Biochemist: The site on this ACT domain-containing protein from Sutterella mixes aromatic and aliphatic side chains with charged ones. How does a helical minibinder cover the greasy parts while accommodating the charges?

The target: MKTKDILVSIIGLDEPGIVAATAETLTRLGCNIEQMTQTTLRDQFTAVYLVNKPEDIENKNIRLEIQTAYDAKKFHLTVSIRDVETAEGKAAAGEPFIVSIWGHDRNDIIATFARIFAEQRINVEGLKAFRIEDDQSLQVFEVVIPEQVDTRSLHRIMGERAKRMGLRLSMQHAAIFEAIHRVRVV

The starting binder, 67 residues long: SRALRRLKRLLAEVYYYHDRNDVERFYRAVDRALRFYYRNSHKLSEGIRLLTTAIVDQLIYEMEERQ

Structural biologist: It lays its third helix across the target's strands and neighbouring helices. Every structure and binding effect here is a model's prediction, presumably reasonable but not measured.

Biochemist: Take L50R. The binder's L50 rests against the target's F130, V140 and F177.

Structural biologist: The modelled interface deteriorates. Arginine keeps F130 and V140 and pairs with the target's E142, but loses F177 and approaches the positive K128. The salt bridge apparently cannot repay those costs.

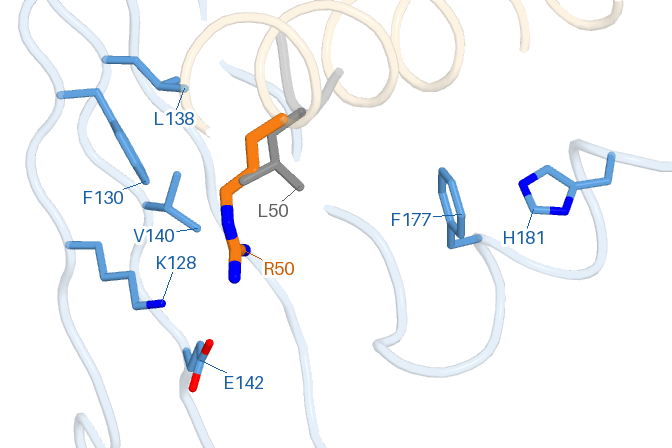
L50R near K128, F130, V140, E142 and F177, with the old side chain gray, the new one orange and the target's residues blue. Here and below, any dashes link polar atoms that lie close in one sampled model; the description keeps to bonds found in a majority of the models.

Biochemist: What about E46D+E62T? The binder's E46 touches F130 and pairs with K128, while E62 pairs with the target's R168.

Structural biologist: Predicted affinity falls. D46 still meets F130, but both salt bridges vanish, a plausible cause, though the swaps cannot be separated. The binder's D57 gains hydrogen bonds to the target's S170 and Q172, while its Q58 trades one with H155 for contact with W102.

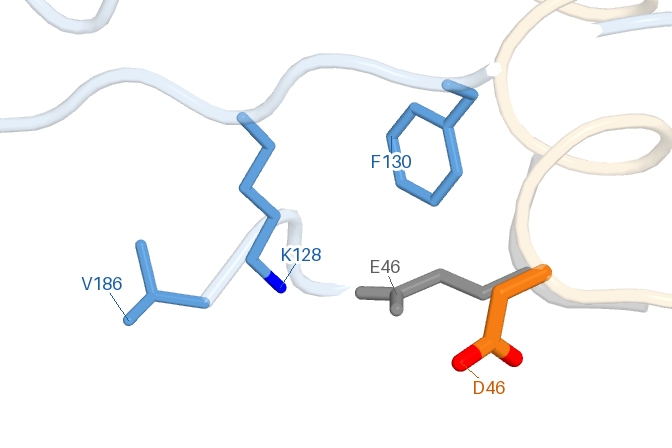
E46D beside the target's K128 and F130.

Biochemist: And Y61L, where the binder's tyrosine leans on the target's H155?

Structural biologist: The modelled interaction gets much weaker, and the binder cannot be placed reliably. Leucine may be a poor substitute for a broad ring against histidine.

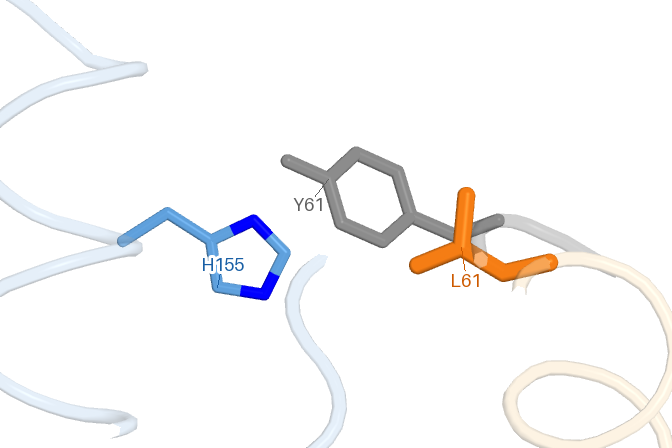
Y61L beside the target's H155.

Biochemist: E46S+E65Q takes away the binder's acids that pair with K128 and R152.

Structural biologist: Predicted affinity falls sharply, leaving the binding mode uncertain. Neither new side chain is charged, so lost attraction is a likely reason, but I cannot divide the blame.

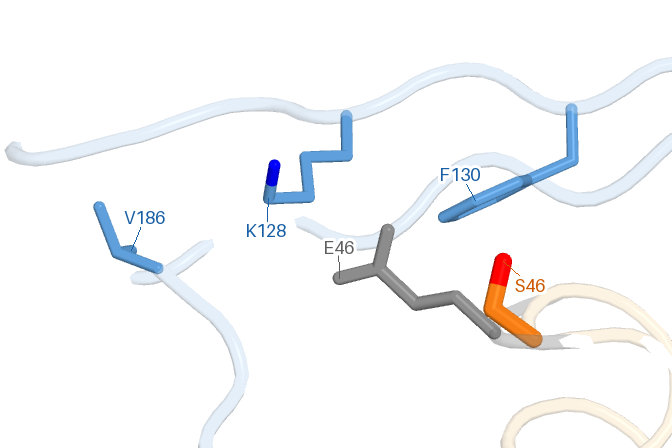
E46S near the target's K128 and F130.

Biochemist: Over on the binder's second helix, Y37 grazes the target's H181 and Y38 lies against R182. What does Y37F+Y38H do?

Structural biologist: The modelled interface improves, making this variant the current lead. F37 has no lasting target contact, while H38 touches V183 and hydrogen-bonds to the backbone of I180 and V183. Those bonds may anchor the second helix, although neither swap is tested alone.

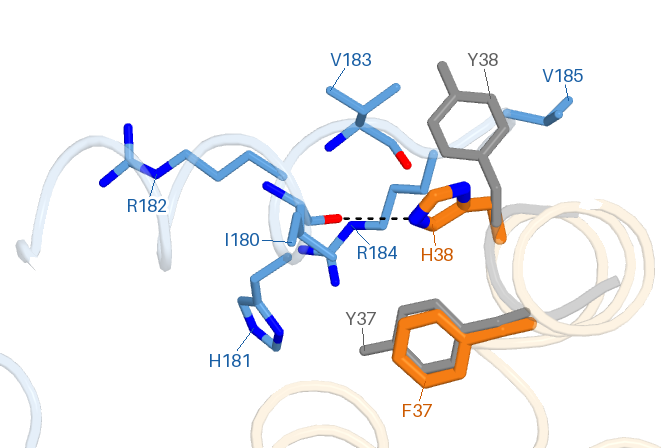
Y37F+Y38H alongside the target's I180, H181, R182 and V183.

Biochemist: Then H38R, replacing that histidine at I180 and V183?

Structural biologist: Predicted affinity is essentially unchanged, so histidine stays. Arginine keeps the V183 contact without the backbone hydrogen bonds, which cautions against giving those bonds much credit.

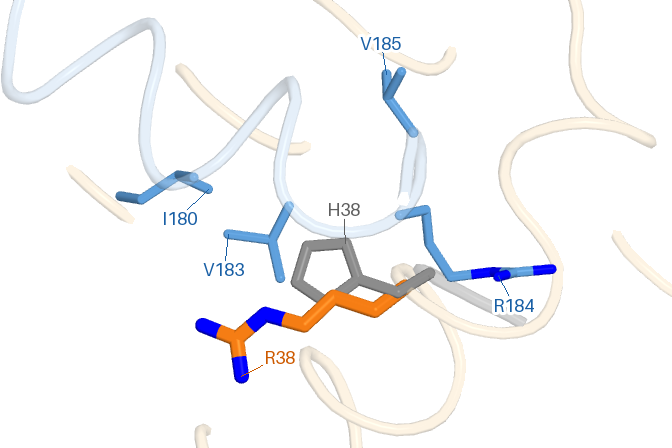
H38R near the target's I180 and V183.

Biochemist: The binder's D57 only brushes S170, Q172, F177 and I180. How does D57E fare?

Structural biologist: The modelled interaction holds steady, and the swap is not kept. Glutamate settles against Q172, but lengthening the side chain while retaining its charge seems to gain nothing.

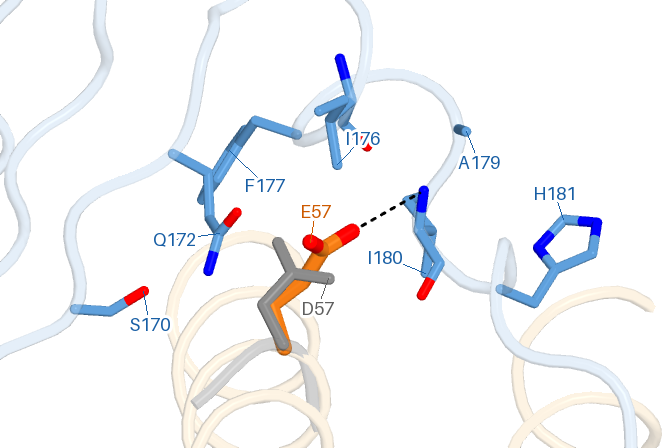
D57E among the target's S170, Q172, F177 and I180.

Biochemist: And R39A? That binder arginine has no persistent partner on the target.

Structural biologist: There is no appreciable shift in predicted affinity, and R39 remains. Alanine finds no partner either, so the position probably contributes little to the interface.

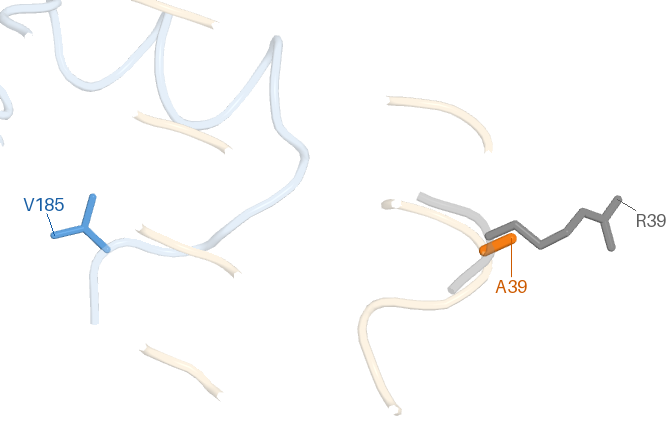
R39A with the target's V185.

Biochemist: Consider A54T. The binder's A54 sits against W102, and its backbone hydrogen-bonds to S170.

Structural biologist: The modelled interface deteriorates badly, with no dependable placement of the binder. I suspect threonine's branched side chain is too bulky where the helix runs so close to the target's sheet.

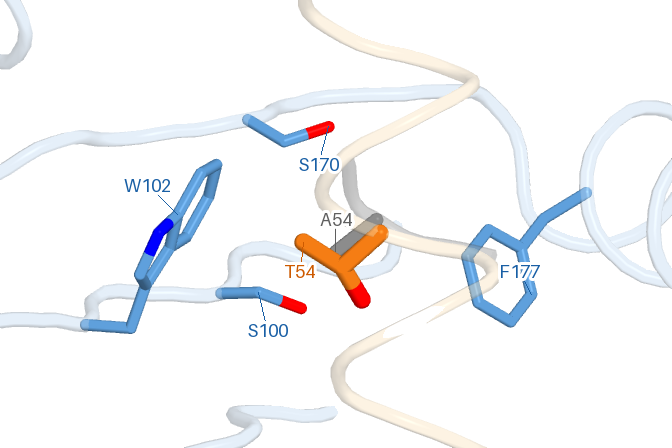
A54T near the target's S100, W102, S170 and F177.

Biochemist: L50N puts a small amide where leucine meets F130, V140 and F177.

Structural biologist: Predicted affinity drops steeply, and the model cannot settle on an arrangement. Together with the arginine variant, this suggests the patch needs a nonpolar partner, since burying a polar group there would cost its hydrogen bonds to water.

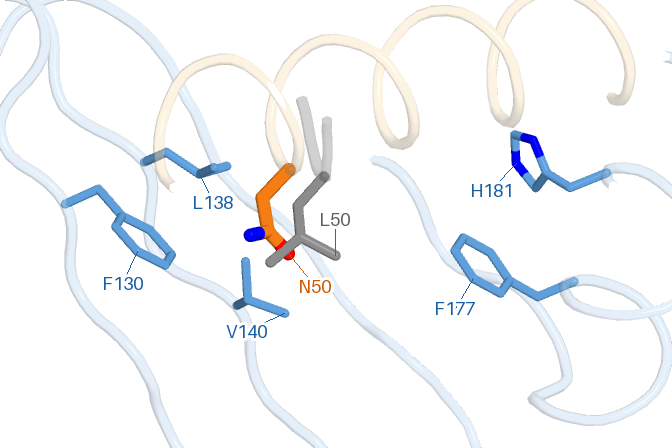
L50N facing the target's F130, V140 and F177.

Biochemist: What happens with Y61L on the current lead, where tyrosine still contacts H155?

Structural biologist: The modelled interaction gets weaker, though less drastically than in the starting design. Leucine hardly reaches H155, while the binder's R49 picks up contact with H181. Both backgrounds point to the value of the ring.

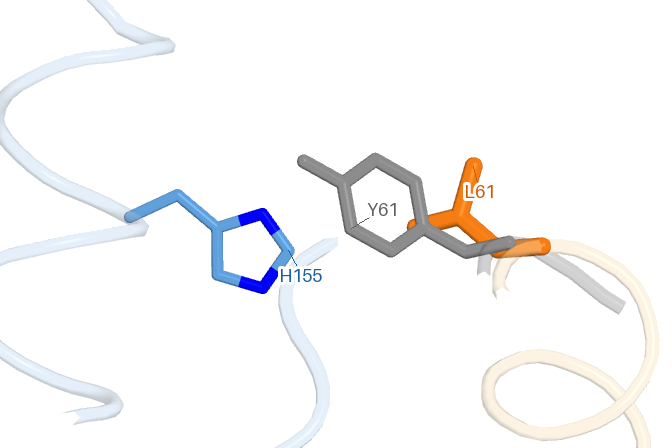
Y61L and the target's H155.

Biochemist: How about G47M+Q58I? The binder's G47 skims F130, I132 and L138. Its Q58 hydrogen-bonds to H155 and touches L169 and S170.

Structural biologist: Predicted affinity falls. M47 meets F130, and I58 turns to S100 and W102, giving up the hydrogen bond. The binder's L51 and A54 lose W102 and gain F130 and L138 respectively, while E46 leaves F130 and L50 reaches K128. The helix seems to shift, and either swap could be responsible.

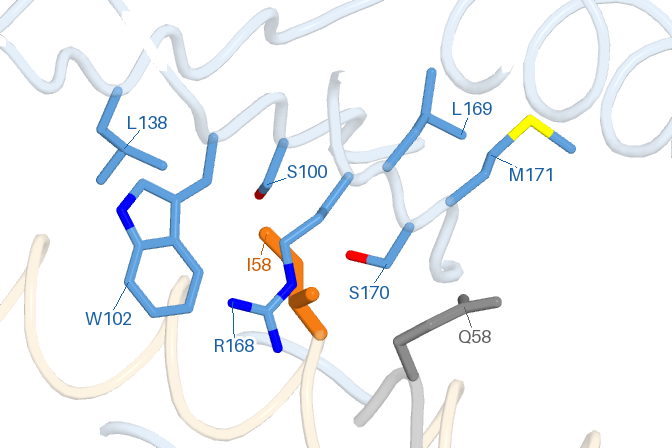
Q58I among the target's S100, W102, L169 and S170.

Biochemist: A54Q offers a longer, flexible side chain in place of the alanine at W102 and S170.

Structural biologist: The modelled interaction becomes far weaker, and the binder's position is unclear. Glutamine does not branch near the backbone as threonine does, so sheer size may be the trouble.

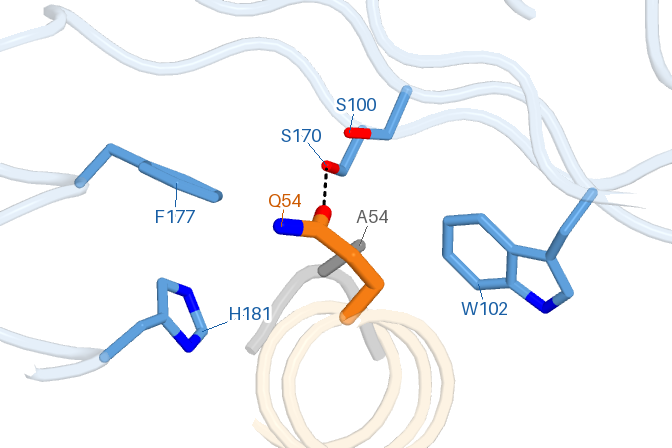
A54Q near the target's W102, S170 and F177.

Biochemist: And A54E, bringing an acid to that same spot by W102 and S170?

Structural biologist: Again predicted affinity plunges, with no trustworthy complex. Crowding would fit all the replacements here, and burying a charge could add to it. All are also more polar than alanine, so size and polarity remain entangled.

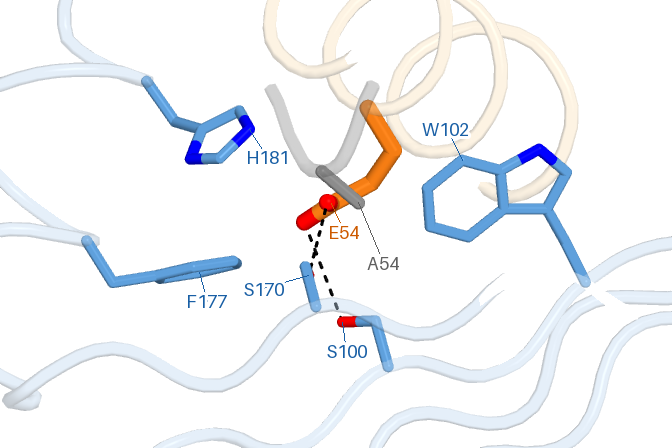
A54E near the target's W102, S170 and F177.

Biochemist: In K8Q+L51E, the binder's K8 starts out paired with the target's E133, and L51 nestles against W102, I132 and L138.

Structural biologist: The modelled interface deteriorates severely, and no convincing docking emerges. An acid would suit that greasy patch poorly, but the salt bridge partner goes too, so neither swap is singled out.

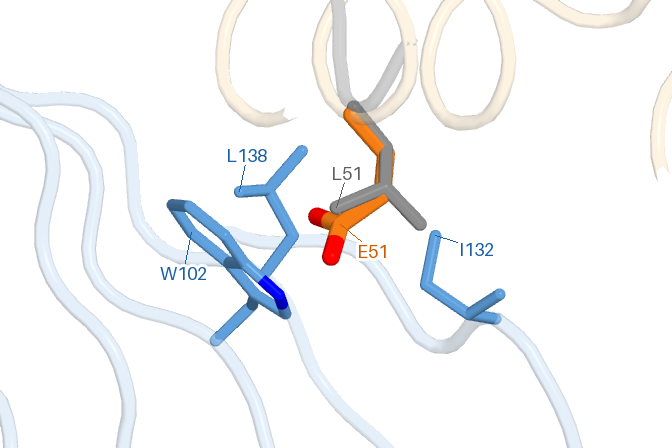
L51E laid onto the earlier design's pose, with the target's W102, I132 and L138.

Biochemist: What of E46R+D57P? E46 lies against F130 and pairs with K128, and D57 lightly touches S170, Q172, F177 and I180.

Structural biologist: The modelled interaction weakens. R46 still touches K128 and F130, but now sets positive charge against positive charge. P57 contacts Q172 and I180, yet proline lacks the backbone NH that a helix uses. Repulsion, helix strain or both could explain it.

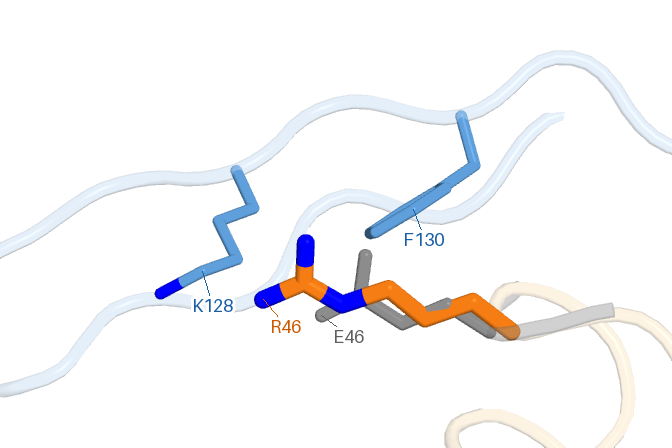
E46R beside the target's K128 and F130.

Biochemist: I55K changes a binder isoleucine that rests on W102.

Structural biologist: Predicted affinity rises, and this variant becomes the current lead. Lysine keeps the W102 contact, while the binder's L50 gains H181 and Q58 gains W102. Perhaps its carbon chain covers the ring while its charged tip stays in water, letting the helix seat better.

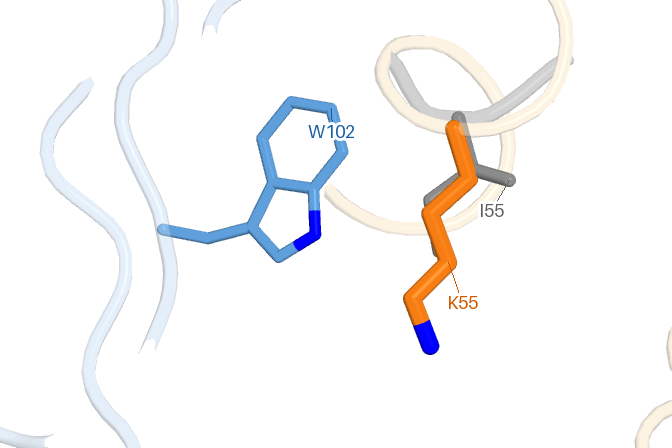
I55K beside the target's W102.

Biochemist: In that design, D57 lies against Q172. What does D57A do?

Structural biologist: The modelled interface improves, and the swap is kept. Alanine retains Q172. The binder's L34 now reaches I180 and its T53 touches and hydrogen-bonds to H181, although Q58 loses W102. Shedding an acid beside nonpolar residues may allow a closer fit, and alanine favors helices. Glutamate kept the charge, while proline brought its own constraints and another swap.

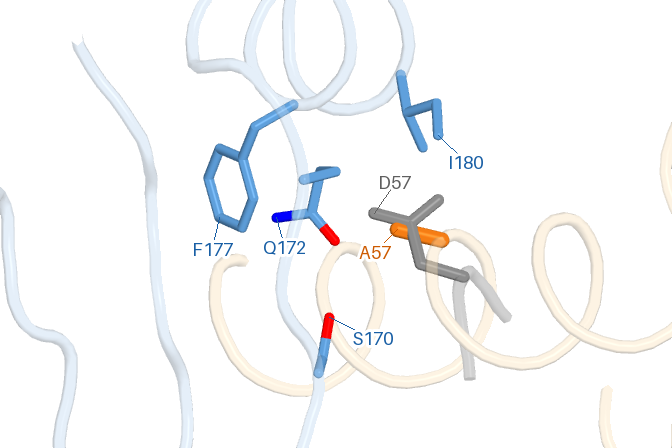
D57A among the target's S170, Q172, F177 and I180.

Biochemist: Which design comes out best overall?

Structural biologist: The one carrying Y37F+Y38H+I55K+D57A. Its predicted affinity is far above that of the start, and its interface is modelled with confidence.

Its sequence: SRALRRLKRLLAEVYYYHDRNDVERFYRAVDRALRFFHRNSHKLSEGIRLLTTAKVAQLIYEMEERQ

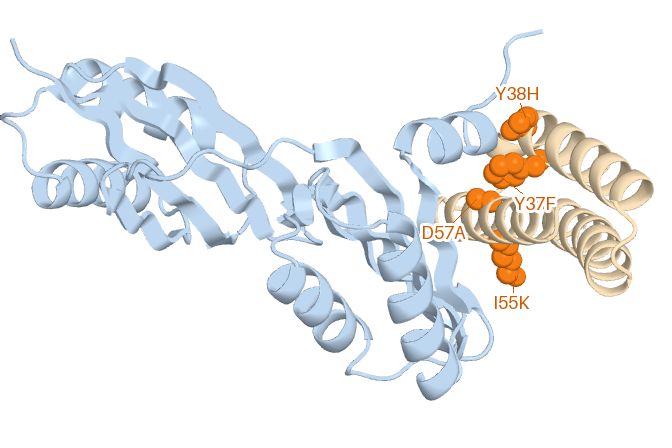
The whole final complex, with the target pale blue, the binder pale orange and the side chains that differ from the start as orange spheres.

Biochemist: So what does this target want from a binder?

Structural biologist: The predictions favor a close-fitting third helix with a nonpolar centre. That means leucine at binder position 50 against F130, V140 and F177, alanine at 54 against W102, and probably leucine at 51 against W102, I132 and L138. Around that centre they favor lysine at 55, alanine at 57 and tyrosine at 61 against H155, with T53 hydrogen-bonding to H181.

At the edges, the binder's E46, E62 and E65 complement the target's K128, R168 and R152, K8 pairs with E133, and Q58 hydrogen-bonds to H155. These look worth keeping, though they are only changed alongside other swaps. On the second helix, F37 is favored together with H38, arginine does about as well at 38, and position 39 accepts alanine.

The predictions argue against polar side chains at 50, larger polar ones at 54 and losing the ring at 61. Less certainly, they discourage an acid at 51, positive charge facing K128 and proline within the binding helix.